Biochemist: The site on this DUF2383 domain-containing protein from Hoeflea mixes exposed aromatic rings with charged side chains. How does a minibinder cover the oily parts without stripping water from charges and leaving them unpaired?

The target sequence is: MTTQHANEETAKVLDAIGDTHVLLIDAVHGYDVMLEKAEPEITDTIRSIRQTNERQAGELASFLTSQGRHPSEDGSFMSTVHEGVVRTRAFFTDIDEDVLPSVADGERWLVSSYDDALEALAKHTQALPAATFDAAHTLLIKHRSELEDLIRGIETRHRAMAS

The starting binder is: MSEIEKRLIELRADIFVLKSALMNGEGSGSYVKNPFPDDPDLSEYETLEKAYNKIVDEYNEAYKEYLKEKAQQ

Here is the predicted structure of the unmutated complex.
Amino acid sequence: MTTQHANEETAKVLDAIGDTHVLLIDAVHGYDVMLEKAEPEITDTIRSIRQTNERQAGELASFLTSQGRHPSEDGSFMSTVHEGVVRTRAFFTDIDEDVLPSVADGERWLVSSYDDALEALAKHTQALPAATFDAAHTLLIKHRSELEDLIRGIETRHRAMAS
Amino acid sequence: MSEIEKRLIELRADIFVLKSALMNGEGSGSYVKNPFPDDPDLSEYETLEKAYNKIVDEYNEAYKEYLKEKAQQ
Repeated sequence: MTTQHANEETAKVLDAIGDTHVLLIDAVHGYDVMLEKAEPEITDTIRSIRQTNERQAGELASFLTSQGRHPSEDGSFMSTVHEGVVRTRAFFTDIDEDVLPSVADGERWLVSSYDDALEALAKHTQALPAATFDAAHTLLIKHRSELEDLIRGIETRHRAMAS
Repeated sequence: MSEIEKRLIELRADIFVLKSALMNGEGSGSYVKNPFPDDPDLSEYETLEKAYNKIVDEYNEAYKEYLKEKAQQ
């Protein structure tokens, strides 16, 4: 394996983790959009999910920074400032508990992104020093497990509100 | 941060919300209204699909503009 190939494999692993970080940031911004229209009954549920994804984004950002990457805490392009743009929100009416299945599916999209990152680690076992590989694997597994718990909680909450 | 970067972030947020709703299929619920006056009879799913495609197109055009600005800096 050449030095160029080794650097390319490291980049593939870090790119996959970076993609998950970007998706977490997109989710956080998406929940802010939902919260602008959310009815009181679901506001705390959406905020709790947002808080988990925001923490996960920060933990991935810290790992990526430790590897010489420069992930923005506001995403790959930008901060979360919302001033001056309202047109996109015209698609959304008042948001009630009927959104919760869609929220769960959004979180499943995040699980799929973590699975892609774990697959990249599994394909490129020499891309990182062993200690760094173990740290990344542990972090990704922890976050994935947290998302599975979140999804179960969202679905339980939705069933409770429907009864 | 530039105006194009602000627009990209907002479009990505809208993409996340719309795609999450589309992944749920016909269970999209009542929180999306049809904003397309030329297509007043769209179902909720058709409305979501049209809105998603529109926002993805806007994102891709904004991203091309962003790349042009980056290349000039």

Structural biologist: We can compare each mutant with its parent, the best design up to that point. All the structures and binding outcomes here come from computation, and none from measurement.

Biochemist: Take N24G. In the binder's first helix, N24 rests against target P101 and S102 and has a backbone hydrogen bond with D105. What happens?

Structural biologist: The predicted effect is strongly negative, and no reliable binding mode emerges. Glycine removes the side chain and can loosen a helix, either of which may matter in this particular parent.

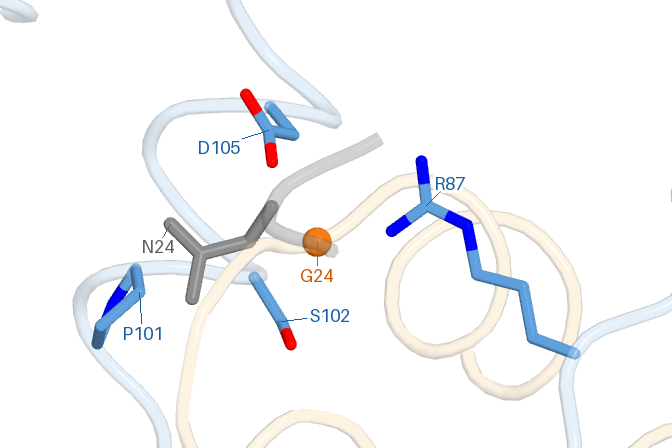
N24G near target P101, S102 and D105, with the old side chain gray, the new residue orange and target residues blue. Dashes in these pictures mark polar contacts in a single prediction; only those that persist from model to model count as bonds in the text.

Biochemist: And E10L? Binder E10, in the same helix, only grazes target H82 and V85.

Structural biologist: It has a large negative predicted effect, leaving the binder's placement uncertain. Such faint contacts don't explain the loss, though the glutamate's charge may contribute.

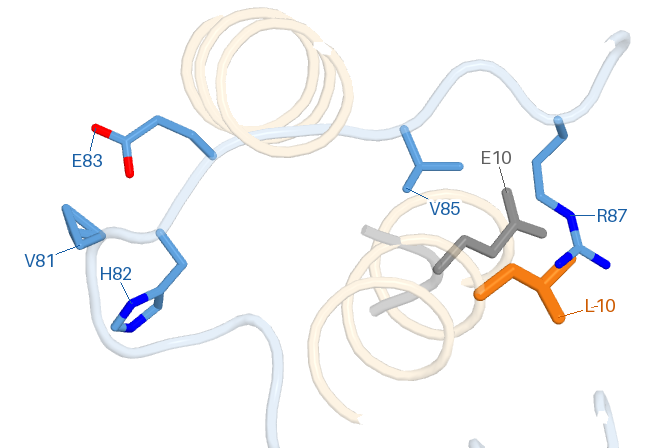
E10L with target H82, V85 and R87.

Biochemist: Further along, binder L18 lies against target F91 and F92. What does L18F do?

Structural biologist: The prediction is sharply negative, with no convincing complex. Aromatic rings can stack, but a rigid ring probably fits this space less well than leucine does.

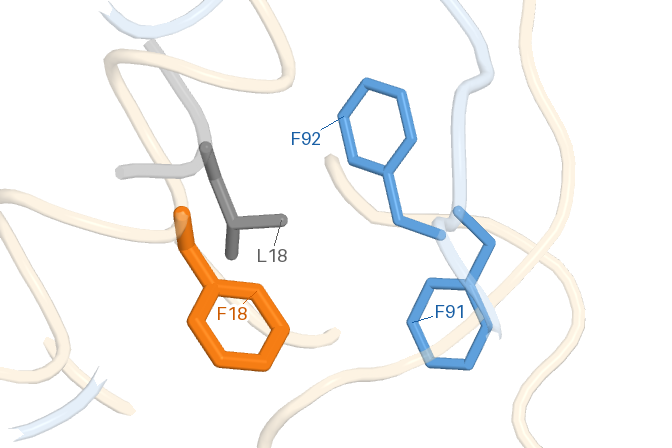
L18F beside target F91 and F92.

Biochemist: What about F16V? From the first helix, binder F16 contacts target L23, D26, A27, Y31, G106 and W109.

Structural biologist: The predicted effect is heavily negative, and the binder has no dependable position. The target's small A27 and G106 seem to leave a hollow that valine is too short to fill.

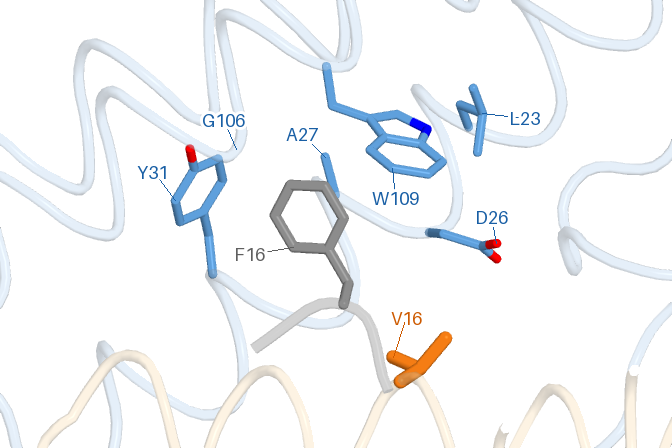
F16V among target L23, D26, A27, Y31, G106 and W109.

Biochemist: Its neighbour V17 sits against target G30, V33, M34 and F92. How does V17F fare?

Structural biologist: Strongly negative in the prediction, without a trustworthy pose. Valine already lies close against the target helix, so a ring probably crowds it.

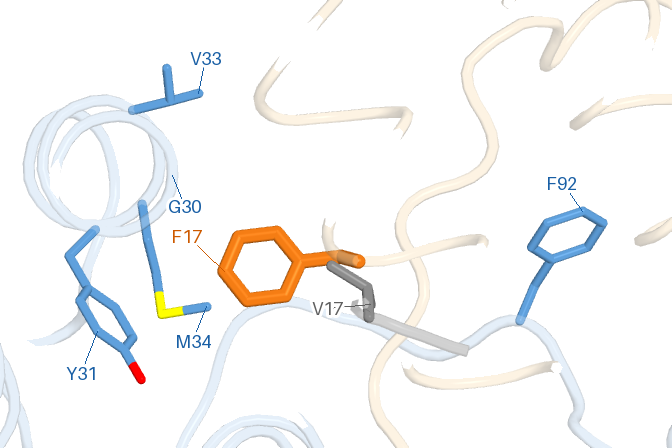
V17F with target G30, V33, M34 and F92.

Biochemist: F16H puts a different ring at the binder position between target L23 and W109. What follows?

Structural biologist: A large negative predicted effect, and no settled arrangement of the chains. Histidine is smaller and more polar than phenylalanine, and burying its nitrogens without partners is likely costly.

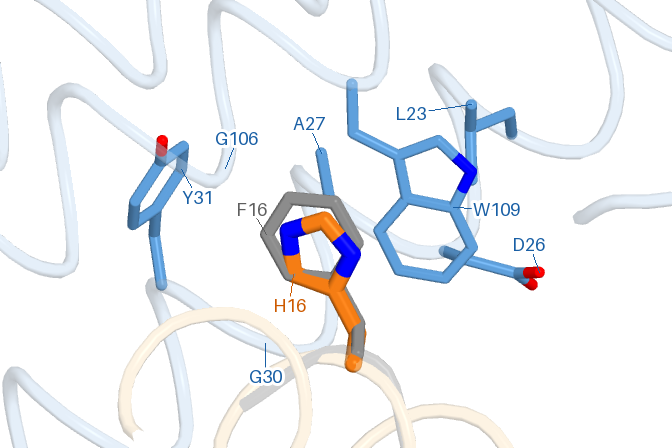
F16H laid onto the parent's pose, with target L23, A27, G106 and W109.

Biochemist: Now S30K with A51L. Binder S30, in the second helix, has a backbone hydrogen bond with target T93, while A51, in the third, touches target F91.

Structural biologist: The predicted effect is positive, and this mutant becomes the parent. K30 trades the T93 bond for a salt bridge with target D98. L51 still meets target F91, although binder L18 loses that contact. Charge pairing or fuller coverage of the ring could be responsible, but the two mutations can't be separated.

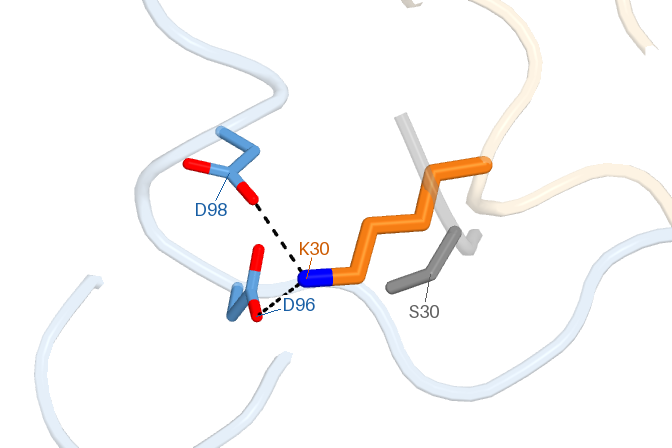
S30K with target D96 and D98.

Biochemist: In this parent, binder N24 touches target P101 and S102 and hydrogen-bonds to D105. What about N24H?

Structural biologist: That is predicted to be positive, and it is carried forward. Histidine keeps the same contacts, while the pose shifts and binder L8 and Y66 come against target F77. The benefit may lie in that repositioning.

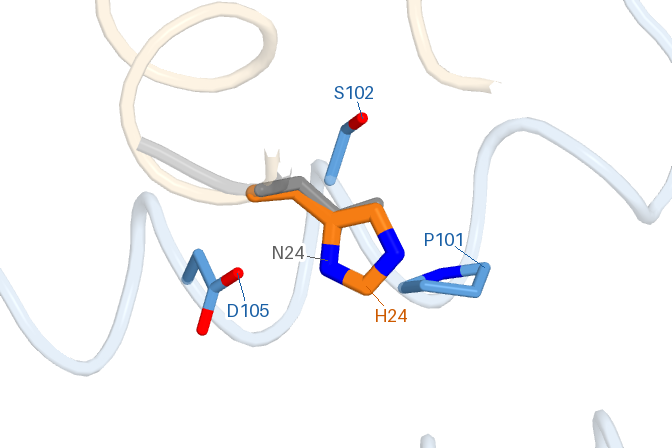
N24H beside target P101, S102 and D105.

Biochemist: Binder R12, in the first helix, forms a salt bridge with target D26. What does R12E do?

Structural biologist: Its predicted effect is severely negative, with no credible docking. The mutation puts an acid opposite an acid, so repulsion presumably replaces attraction.

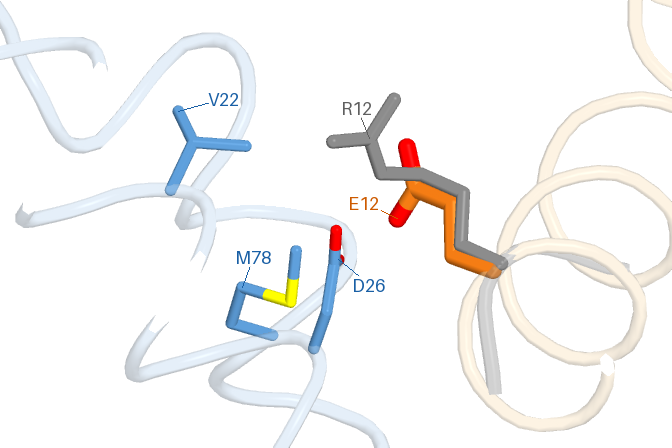
R12E superimposed on the parent's pose, with target V22, D26 and M78.

Biochemist: And E10D with L51V? Binder E10 now skims target V85, V86 and R87, and binder L51 leans on target F91.

Structural biologist: Together they have a strongly negative predicted effect. Neither shorter side chain keeps a steady contact, and the binder shifts. Its V17 and L18 lose target F92, and its L8 moves from target F77 to M78. Poorer coverage of the aromatic loop is a plausible cause, but neither mutation can be blamed alone.

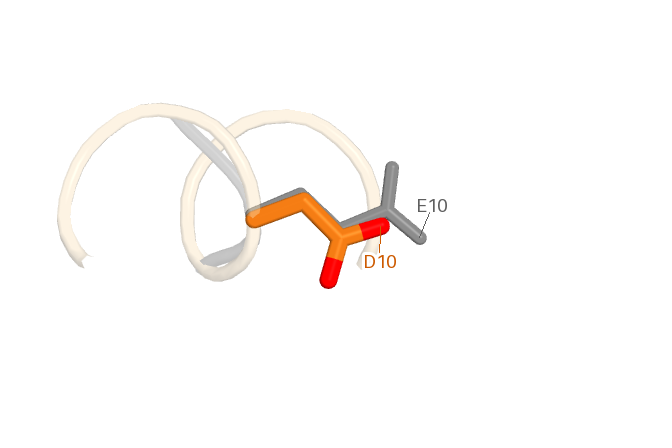
E10D, with the parent binder laid onto the new pose.

Biochemist: How about F16N? The binder's ring still contacts target L23, D26, A27, G106 and W109.

Structural biologist: The prediction is very negative, and the complex is poorly defined. A short amide that favors water is probably a poor substitute for a broad nonpolar face.

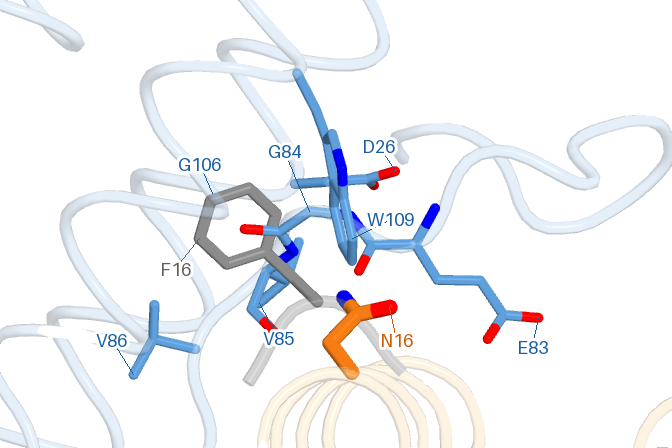
F16N with target D26, V85, V86, G106 and W109.

Biochemist: Binder A21, in the first helix, just brushes target S102. What comes of A21L?

Structural biologist: A positive predicted effect, so L21 joins the parent. It makes only light contact with target F92, V99 and S102, but hydrogen bonds appear elsewhere: binder S28 to target S102, binder Y31 to target D96, and a backbone bond between binder K30 and target T93. Leucine may help seat the second helix.

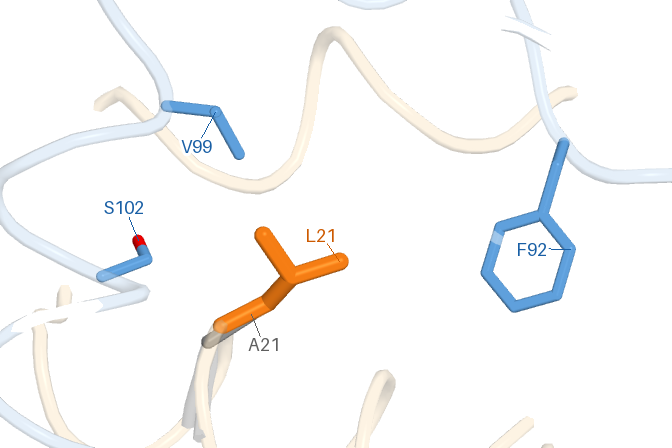
A21L near target F92, V99 and S102.

Biochemist: A13L is the same substitution earlier in that helix, where binder A13 meets target H29. And there?

Structural biologist: There the predicted effect is strongly negative, with no reliable pose. The helices probably approach closely enough to admit a methyl group but exclude leucine.

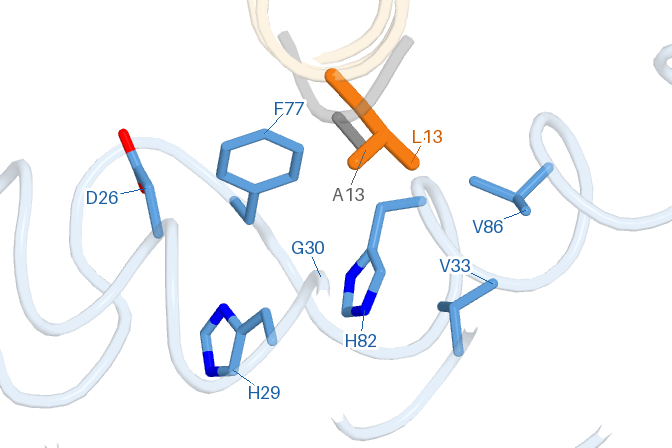
A13L with target D26, H29, G30 and V86.

Biochemist: What of F16I, at the binder position touching target L23, D26, A27, G106 and W109?

Structural biologist: The computed effect is large and negative, and the binder can't be placed with confidence. Isoleucine is thoroughly hydrophobic, which suggests that this hollow also needs phenylalanine's reach and flat shape.

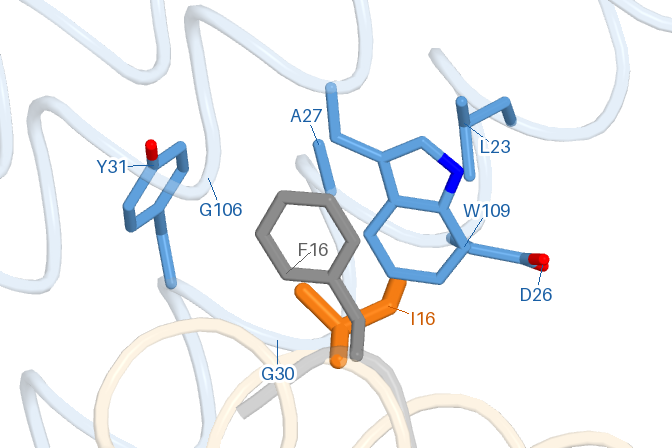
F16I overlaid on the parent's pose, with target L23, A27, G106 and W109.

Biochemist: Binder H24 lies against target P101 and S102, with side-chain and backbone hydrogen bonds to D105. What does H24G do?

Structural biologist: The predicted effect is positive, and glycine is kept. G24 only grazes target S102 and D105, but at the helix's far end binder M1 gains target H82 and V85, and binder I9 also reaches H82. Glycine here is strongly unfavorable in the starting design, which lacks L21, K30 and L51. Those residues may make a side chain at 24 dispensable, though the local contacts don't explain the gain.

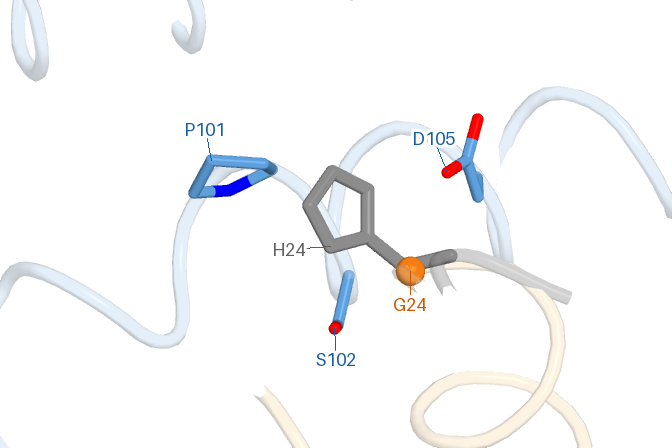
H24G beside target P101, S102 and D105.

Biochemist: Consider K19R with Y63I. Binder K19, in the first helix, rests on target W109, and binder Y63, in the third, scarcely reaches target M78.

Structural biologist: The pair comes out negative in the prediction, so the parent stays. R19 still meets W109, I63 has no consistent contact, and binder M1 loses target V85. Those small losses may add up, but it is unclear which mutation is responsible.

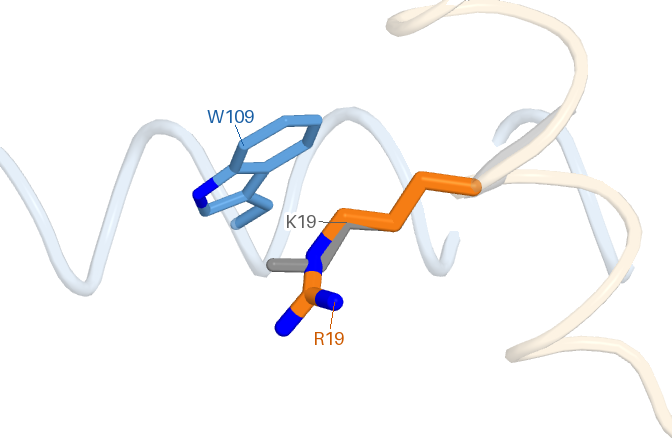
K19R with target W109.

Biochemist: Also in the third helix, binder Y66 lies against target F77. How does Y66D compare?

Structural biologist: The predicted effect is about neutral, and the parent keeps tyrosine. Aspartate hardly touches F77, so that contact seems expendable, perhaps because the binder's first helix also covers the ring.

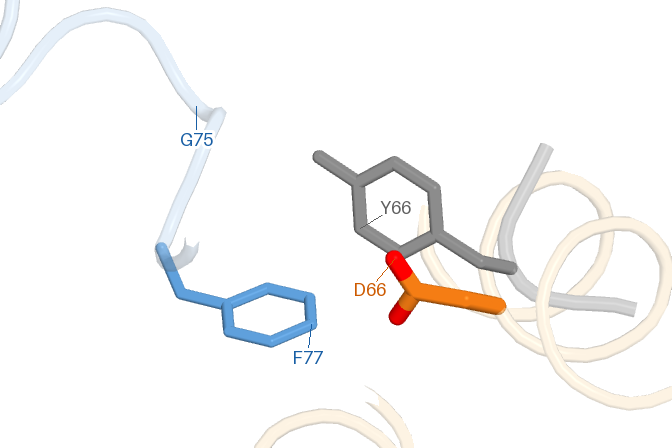
Y66D near target G75 and F77.

Biochemist: And E10R with F16D? Binder E10 lightly contacts target V85, V86 and R87, while F16 occupies the hollow beside target W109.

Structural biologist: Their predicted effect is sharply negative, with no clear binding mode. D16 would bring an acid near target D26, and R10 a positive charge near target R87. Either could hurt, as could losing the ring.

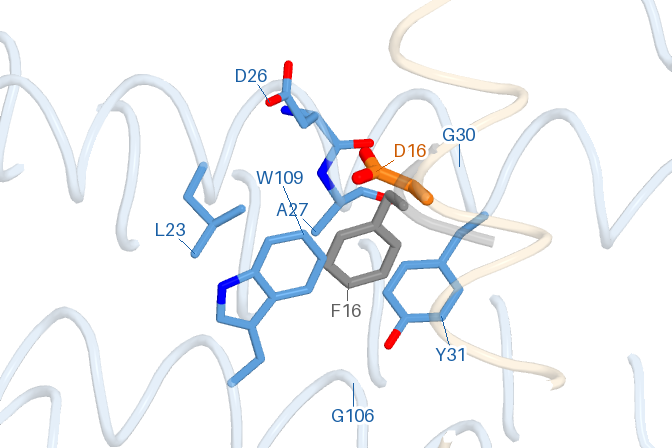
F16D laid onto the parent's pose, with target L23, D26, A27 and W109.

Biochemist: What about R12M with F16V? Binder R12 pairs with target D26 and touches M78, and binder F16 contacts the adjoining patch from target L23 across to W109.

Structural biologist: The prediction is strongly negative, and no dependable complex forms. Methionine can't make the salt bridge, but F16V is already very damaging alone in the starting design, so R12M's share is unknown.

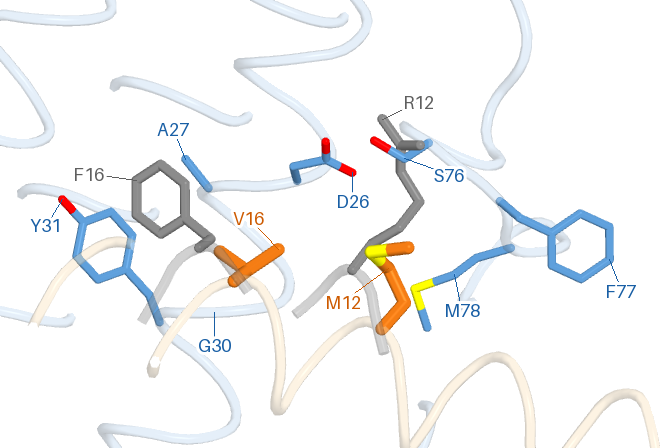
F16V and R12M with target D26, A27, F77 and M78.

Biochemist: Which design ranks best overall?

Structural biologist: The one carrying A21L, N24G, S30K and A51L relative to the start. Their combined predicted effect is strongly positive, and the interface is modelled with confidence.

Its sequence is: MSEIEKRLIELRADIFVLKSLLMGGEGSGKYVKNPFPDDPDLSEYETLEKLYNKIVDEYNEAYKEYLKEKAQQ

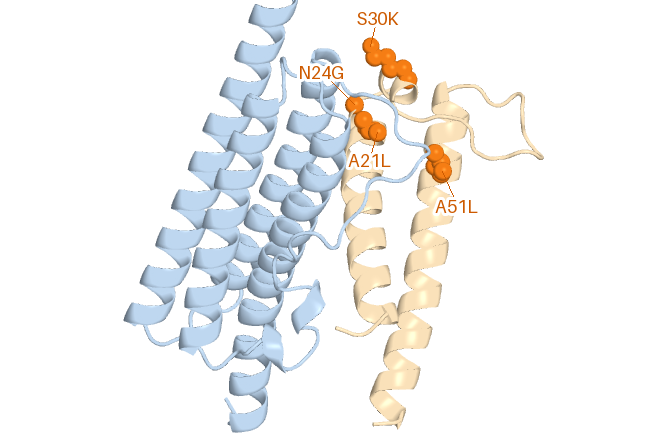
The final complex, with the target pale blue, the binder pale orange and side chains that differ from the start as orange spheres.

Biochemist: So what does this target want from a binder?

Structural biologist: The predictions favor a closely fitted first helix. It carries phenylalanine at 16 for the hollow by target A27, G106 and W109, and arginine at 12 opposite target D26. Around them sit a small alanine at 13, a compact valine at 17 and leucine at 18 against target F92. Leucine is preferred to alanine at 21, and glutamate at 10 is worth keeping despite its faint contacts.

Along the target's loop, binder Y31 and K33 make backbone hydrogen bonds with target T93 and F91, though no mutant tests them. Binder K30, near target D96 and D98, and binder L51, on target F91, are favored as a pair.

The predictions argue against smaller or polar residues at binder position 16, leucine's bulk at 13, rings at 17 or 18, and an acid at 12. Position 66 tolerates losing its ring, while the choice at 24 depends on the rest of the binder, with glycine favored only in the design that already has L21, K30 and L51.